# Mutating a nanobody against glutaredoxin 1

The target is glutaredoxin 1 from Pseudomonadota: MKVIRWILGRLIILLDFMFSPKPILRDKTSQDLVNTITNRYKLYQYYACPFCVKVRRFLRKESINIEFIDAKDEFHKKDLTQNGGMLKVPCLRVGSKKNQVKWIYESNEIINFISKEIKSI

The starting nanobody, numbered sequentially along its chain: EVQLVESGGGLVQPGGSLRLSCAASGFNFDLNSMSWVRQAPGKGLEWVATIIAEENVTDYVDSVKGRFTISRDNAKKSLYLQMNSLRAEDTAVYYCAKLILLRTGVEVEYRGQGTLVTVSS

Here is the predicted structure of the unmutated complex.
Amino acid sequence: MKVIRWILGRLIILLDFMFSPKPILRDKTSQDLVNTITNRYKLYQYYACPFCVKVRRFLRKESINIEFIDAKDEFHKKDLTQNGGMLKVPCLRVGSKKNQVKWIYESNEIINFISKEIKSI
Amino acid sequence: EVQLVESGGGLVQPGGSLRLSCAASGFNFDLNSMSWVRQAPGKGLEWVATIIAEENVTDYVDSVKGRFTISRDNAKKSLYLQMNSLRAEDTAVYYCAKLILLRTGVEVEYRGQGTLVTVSS
Repeated sequence: MKVIRWILGRLIILLDFMFSPKPILRDKTSQDLVNTITNRYKLYQYYACPFCVKVRRFLRKESINIEFIDAKDEFHKKDLTQNGGMLKVPCLRVGSKKNQVKWIYESNEIINFISKEIKSI
Repeated sequence: EVQLVESGGGLVQPGGSLRLSCAASGFNFDLNSMSWVRQAPGKGLEWVATIIAEENVTDYVDSVKGRFTISRDNAKKSLYLQMNSLRAEDTAVYYCAKLILLRTGVEVEYRGQGTLVTVSS
């Protein structure tokens, strides 16, 4: 089981690299406004997780550059578990103020949330 | 029906100050990011500033950074633009706006009638 998961993870990474989605081009003003919204995001993720790859491919396609947090790091694992509520990836952390931070789990929910937020600038 | 009503424009000398106001109704103002856009005589529409809903994160076009301050009062459903150190190139009709991101870029979804700001000796 672990050997098979390792092999699948490396294949997923290879395929993601070979078939990277082409980012949308926006004018400077539109990209700056998108960045103003998305600079509040951090994505807790594992590099080889298929659902994390799904979210990262969405972010690349939409020209969204955010901080990726390695949830295997012990500090970030503890942060995600205690503050997010579950040790599960992908998880989007939204916000900069501790008492107003949202934690959004599930790849589809993350994608839908980001899509709605950047659409309603 | 969405209504955005701008006020506070006028004639001012270079280096002067004005405060623009916008009264909003017909939508959930508290949940929506709001912007100021302007149109100089004979020119296209230019984005000036945006304030993000809930977190009050702001961003400005480079030409007004340090001089203009966008703010909002959710209790009064009002948007403000404090304009200091005004220059002749700030002469424009200023619109209170709700923007929307389309695939081709950011567009104005709603705006008011505008308020004229004239900066002249």

All structures and binding effects here are computed, and confirming them would take experiments.

1. Mutating the nanobody's isoleucine 52 to leucine and lysine 98 to glutamine is predicted to be beneficial. In CDR2, Ile52 rests against only the target's Thr36, whereas Leu52 also reaches Ile37 and Arg40. In CDR3, Gln98 gives up a faint contact with the target's last two residues. Leucine's broader fit is the likely benefit, although the mutations are not tested separately. Both enter the baseline, the best design so far.

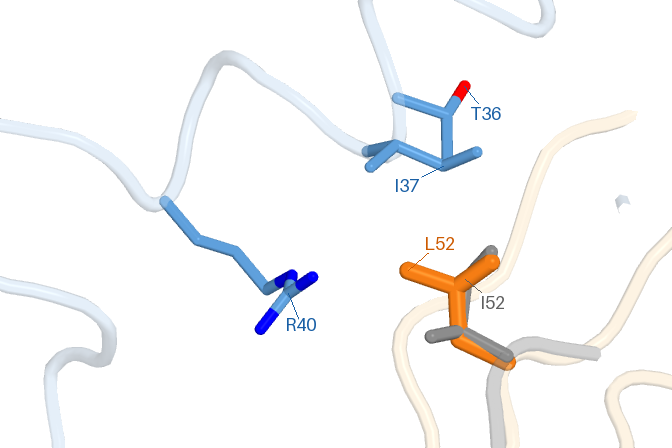
Isoleucine 52 to leucine beside target Thr36, Ile37 and Arg40, with the old side chain gray, the new one orange and target residues blue. Each close-up shows one of several predicted models, with close polar atoms joined by dashes; a bond that most other predictions lack is treated as absent in the text.

2. With glutamate 55 to tyrosine, computed binding goes down. Glu55 in CDR2 lies against a target loop, touching Gly95 and hydrogen bonding to Ser96. The mutant cannot be placed reliably on the target, so it is only an inference that a bulky ring suits this loop less than a flexible acid.

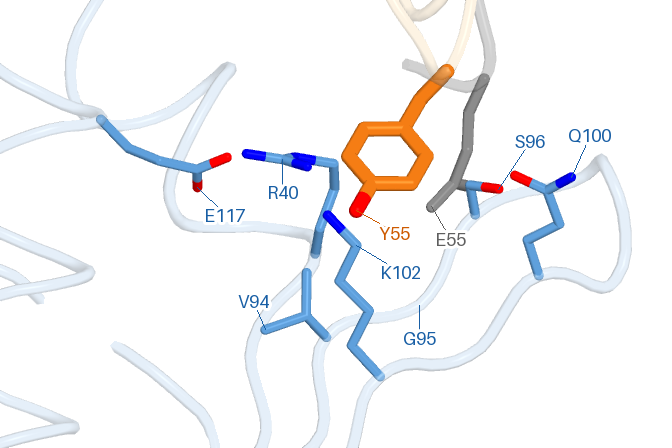
Glutamate 55 to tyrosine, with target Gly95, Ser96 and nearby residues.

3. Changing aspartate 59 to methionine is expected to hurt. Asp59 in CDR2 hydrogen bonds to the target's Thr36. Methionine touches more of that helix, at Asp32, Leu33 and Thr36, but loses the bond, and the salt bridge from nanobody Asp62 to target Lys28 also goes. Extra nonpolar contact seems a poor trade for these polar links.

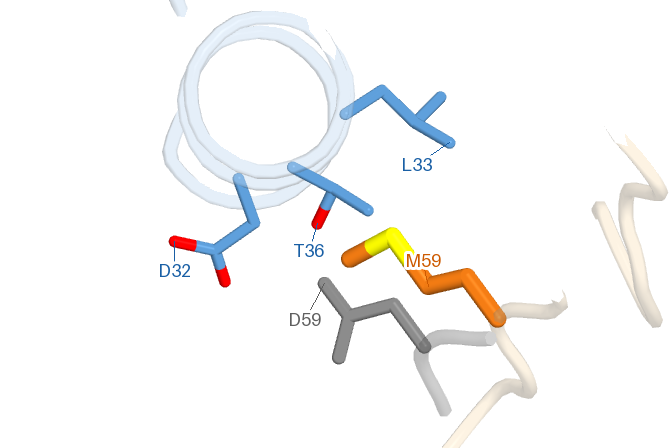
Aspartate 59 to methionine, with target Asp32, Leu33 and Thr36.

4. Leucine 99 to asparagine is predicted to be strongly deleterious. Leu99 in CDR3 makes a backbone-to-backbone hydrogen bond with the target's Ile121, and the mutant has no dependable binding pose. Asparagine has the same backbone atoms, so the leucine side chain may matter by holding the loop in shape.

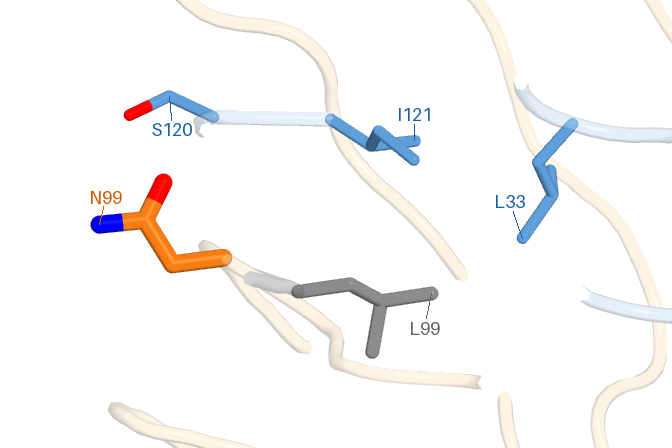
Leucine 99 to asparagine, overlaid on the baseline pose, with target Leu33, Ser120 and Ile121.

5. Mutating leucine 99 to phenylalanine sends computed binding sharply down. Again, the arrangement that bonds to target Ile121 gives way to an uncertain pose. Since phenylalanine is also hydrophobic, leucine's size and shape probably count as well as its greasiness.

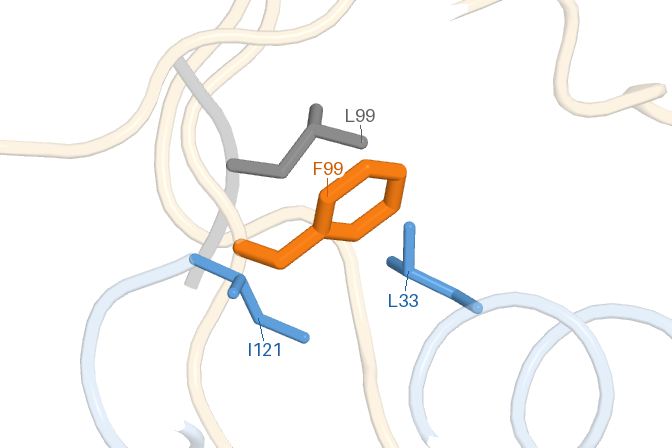
Leucine 99 to phenylalanine, with target Leu33 and Ile121.

6. With aspartate 59 to asparagine, computed binding goes up. The amide keeps both the hydrogen bond and the close fit with target Thr36 while shedding a negative charge, which may be easier to accommodate near the target's Asp32. Elsewhere, nanobody Val57 settles against target Arg40, and nanobody Glu54 loses both a salt bridge to target Lys102 and an unfavorable approach to Glu117. Asn59 joins the baseline.

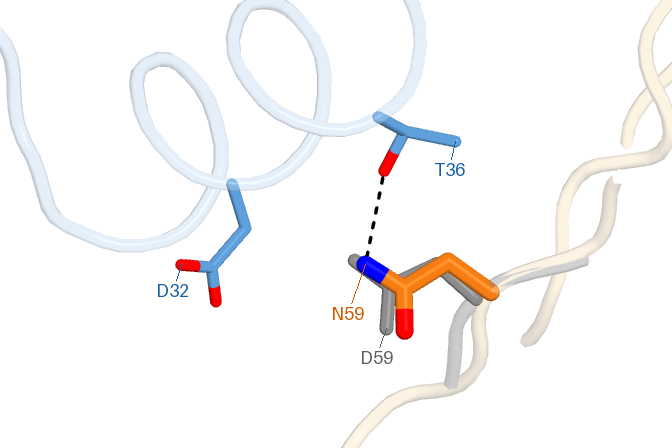
Aspartate 59 to asparagine, with target Asp32 and Thr36.

7. Glutamate 54 to histidine is predicted to be neutral. Glu54 in CDR2 now forms a salt bridge with the target's Arg40 and a hydrogen bond with Ser96, while histidine only grazes Arg40 and Glu117. New contacts from nanobody Glu55 and Leu101 may make up the difference. The baseline keeps Glu54.

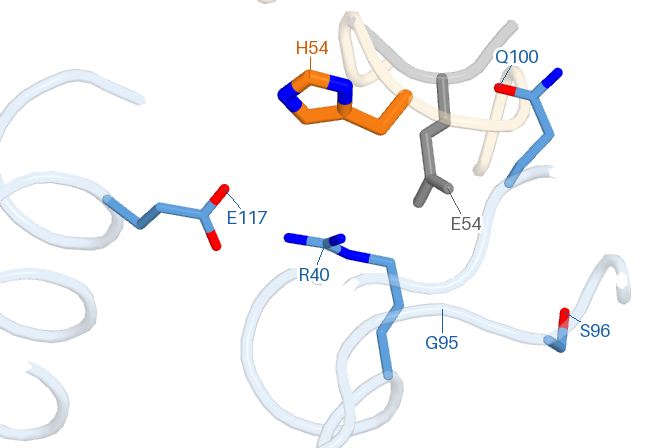
Glutamate 54 to histidine, with target residues including Arg40, Ser96 and Glu117.

8. Changing leucine 52 to tyrosine lowers computed binding. The ring retains contact with the target's Thr36 and Ile37 and adds a hydrogen bond to the backbone of Leu33, but leaves Arg40. Nanobody Val57, Asn59 and Asp62 each lose a contact too, suggesting that the larger side chain unsettles the surrounding interface.

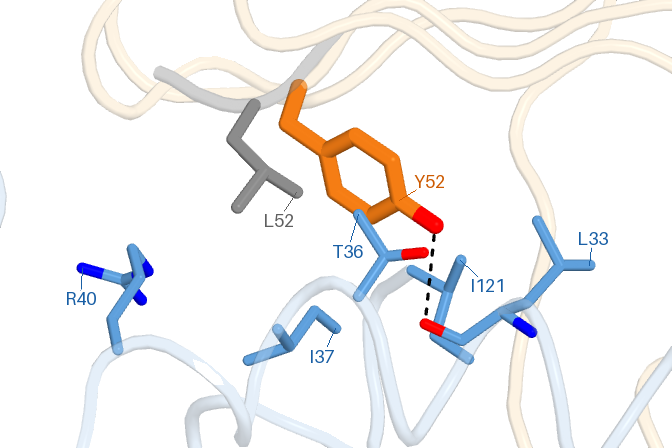
Leucine 52 to tyrosine, with target Leu33, Thr36, Ile37, Arg40 and Ile121.

9. Leucine 52 to aspartate is expected to hurt badly. Aspartate still touches the target's Thr36 and hydrogen bonds to Asn39, but contact with Ile37 and Arg40 disappears and the nanobody shifts position. A short, charged group appears ill suited to the surface that leucine covers.

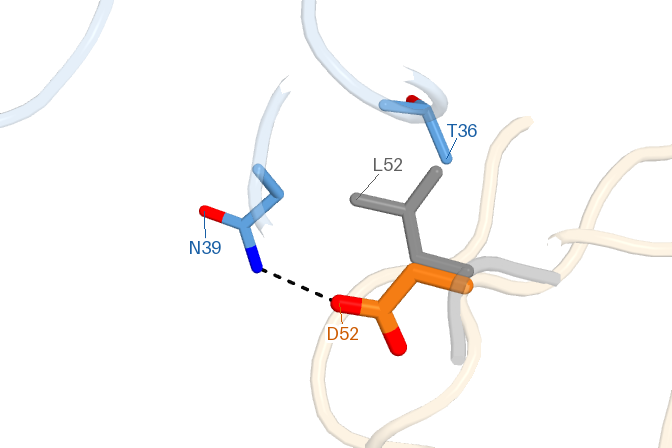
Leucine 52 to aspartate, with the two nanobodies overlaid beside target Thr36 and Asn39.

10. Pairing isoleucine 100 to tryptophan with valine 106 to glutamine is predicted to be strongly deleterious. In the baseline's CDR3, Ile100 only brushes target Lys119, while Val106 sits against target Ser30 and Leu33 and makes a backbone hydrogen bond to Ser30. No reliable pose emerges for the mutant. Added bulk at 100, added polarity at 106, or both could be responsible.

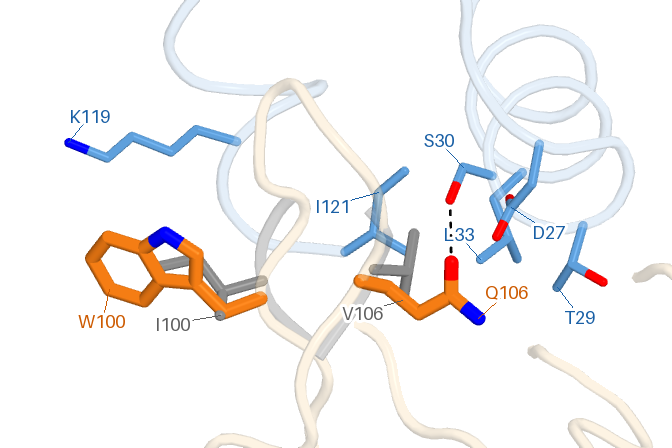
Isoleucine 100 to tryptophan and valine 106 to glutamine, with target residues including Ser30, Leu33 and Lys119.

11. Combining serine 33 to asparagine, glutamine 98 to lysine and isoleucine 100 to arginine raises computed binding. Where Gln98 has no lasting contact, the restored lysine hydrogen bonds to the backbone of target Ser120. Asn33 in CDR1 and Arg100 in CDR3, like their predecessors, touch the target only lightly. Nanobody Glu54 regains its salt bridge to target Lys102, although Val106 loses its backbone bond. Positive charge may suit the target's nearby C-terminus, but no single mutation can take the credit. All three enter the baseline.

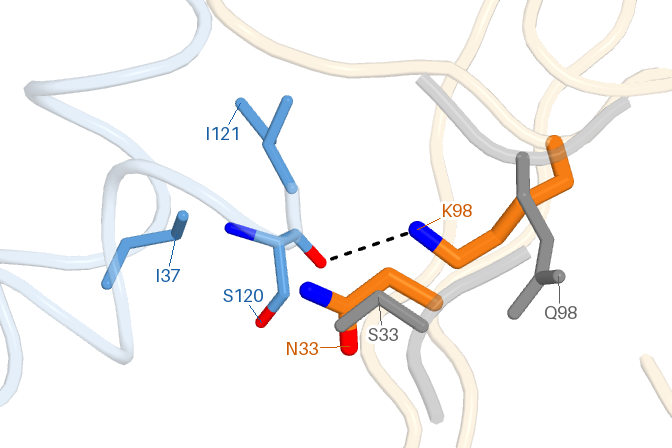
Serine 33 to asparagine and glutamine 98 to lysine, with target Ile37, Ser120 and Ile121.

12. With valine 57 to aspartate, computed binding falls steeply. Val57 in CDR2 leans on the target's Arg40. An acid might seem a natural partner for arginine, yet Asp57 hardly reaches it and forms no salt bridge. Arginine also offers a surface for nonpolar packing, which is probably what this position uses.

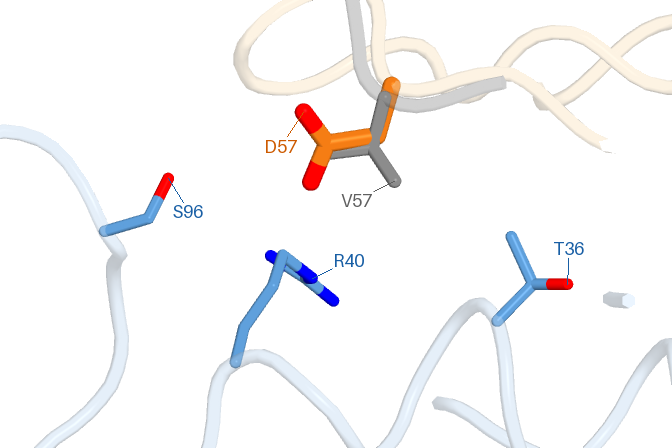
Valine 57 to aspartate, with target Thr36, Arg40 and Ser96.

13. Leucine 101 to valine together with glycine 105 to leucine is expected to hurt. Leu101 in CDR3 spans the target's Ser30, Ile118 and Ile121, and its backbone bonds to that of Lys119. The shorter valine keeps only Ile121, while position 105 skims target Ser30 in either form. Lost reach at 101 is a plausible cause, though replacing a flexible glycine could also contribute.

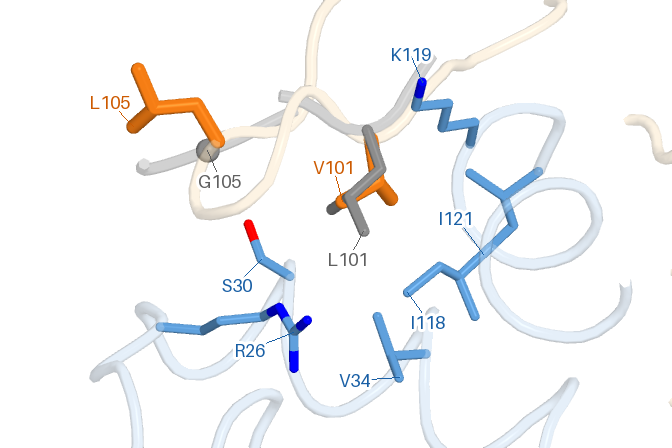
Leucine 101 to valine and glycine 105 to leucine, with target residues including Ser30, Ile118, Lys119 and Ile121.

14. The mutant carrying threonine 58 to valine and leucine 99 to asparagine is predicted to be deleterious. Position 58 in CDR2 loses a marginal contact with target Thr36, and position 99 touches the target only faintly before and after. These contacts do not explain the drop, although it agrees with the earlier results at Leu99.

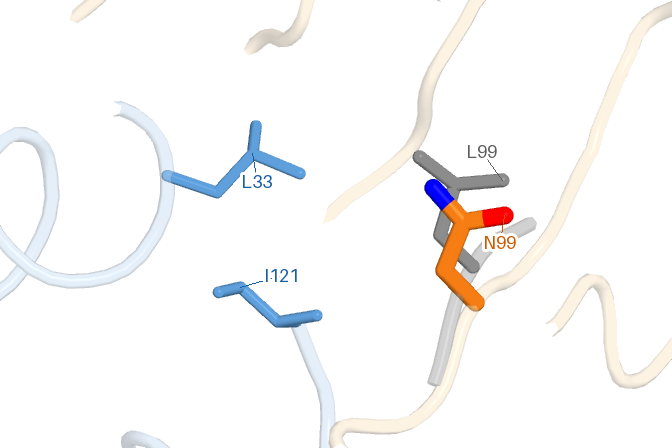
Leucine 99 to asparagine, with target Leu33 and Ile121.

15. With valine 57 to alanine, asparagine 59 to aspartate and valine 106 to isoleucine, computed binding goes far down. Ala57 no longer holds target Arg40. Asp59 keeps the bond to target Thr36 but brings back the charge whose removal helps in mutant 6. Ile106 adds contact with target Thr29. The first two mutations are the likelier culprits, but the effects cannot be separated.

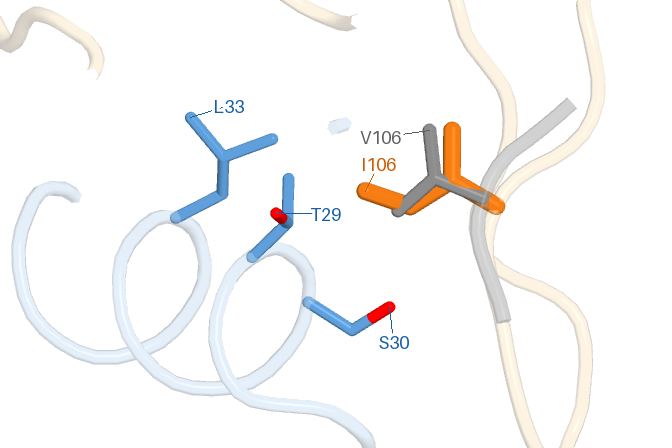
Valine 106 to isoleucine, with target Thr29, Ser30 and Leu33.

16. Mutating glutamate 54 to tyrosine, glutamate 55 to histidine and lysine 98 to threonine is expected to hurt greatly. Tyr54 forfeits salt bridges to the target's Arg40 and Lys102. His55 bonds to target Gln100 instead of the backbone of Ser96 and Lys97, and Thr98 loses the bond to target Ser120. Since mutant 7 tolerates losing Glu54, those salt bridges may be only part of the explanation.

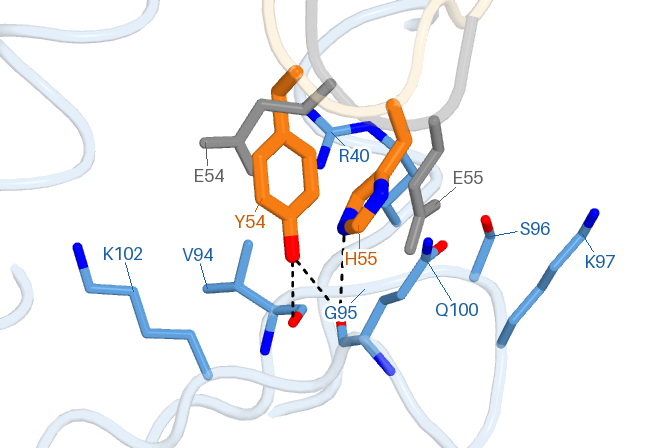
Glutamate 54 to tyrosine and glutamate 55 to histidine, with target residues including Arg40, Ser96, Lys97, Gln100 and Lys102.

17. Valine 57 to leucine plus threonine 58 to glutamine brings computed binding down. Leu57 keeps contact with target Arg40 and extends to Ser96, while Gln58 stays at the fringe near target Thr36. Meanwhile, nanobody Glu55 loses its hold on target Lys97, perhaps because the longer leucine crowds that loop.

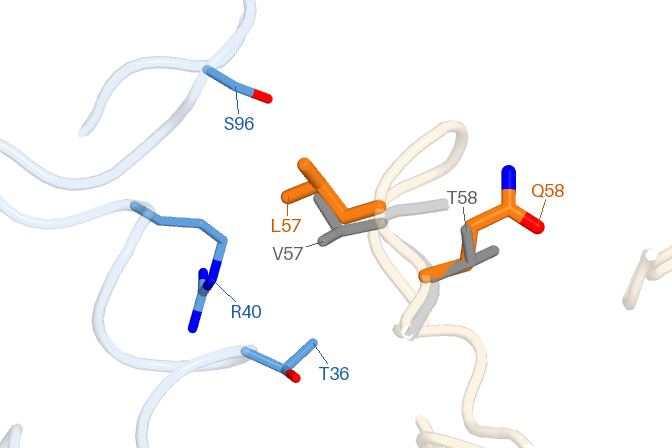
Valine 57 to leucine and threonine 58 to glutamine, with target Thr36, Arg40 and Ser96.

The best design overall is mutant 11, which differs from the start at Asn33, Leu52, Asn59 and Arg100. Its predicted binding is far better than the starting nanobody's, and its interface is modelled with moderate confidence.

Its sequence is: EVQLVESGGGLVQPGGSLRLSCAASGFNFDLNNMSWVRQAPGKGLEWVATILAEENVTNYVDSVKGRFTISRDNAKKSLYLQMNSLRAEDTAVYYCAKLRLLRTGVEVEYRGQGTLVTVSS

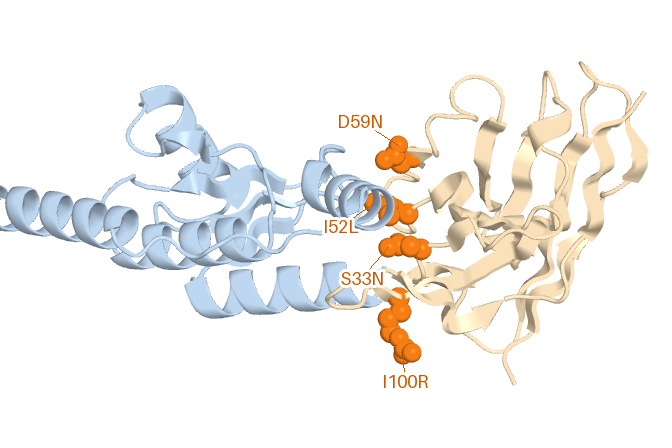
The final complex, with the target pale blue, the nanobody pale orange and side chains that differ from the start as orange spheres.

Against this target, the predictions favor modestly sized hydrophobic side chains along the helix carrying Leu33, Thr36 and Arg40. The nanobody supplies Leu52, Val57 and Val106, supported by Trp47 and Thr50, while Leu101 bridges that helix and the target's C-terminal end. At nanobody position 59, a neutral amide bonding to target Thr36 fares best of the residues tried.

Around this core, the favored design uses charged side chains. Its Glu54 pairs with target Arg40 and Lys102, though histidine is tolerated there in an earlier baseline. Glu55 bonds to the backbone of target Ser96 and Lys97, and Lys98 to that of target Ser120. Salt bridges from nanobody Asp62 and Arg103 to target Lys28 and Glu62, respectively, are modelled but not probed by mutation.

The predictions argue against aspartate at nanobody positions 52 and 57, tyrosine at 52 and 55, and probably a shorter side chain at 101. They also favor keeping Leu99, even though it makes little direct contact with the target.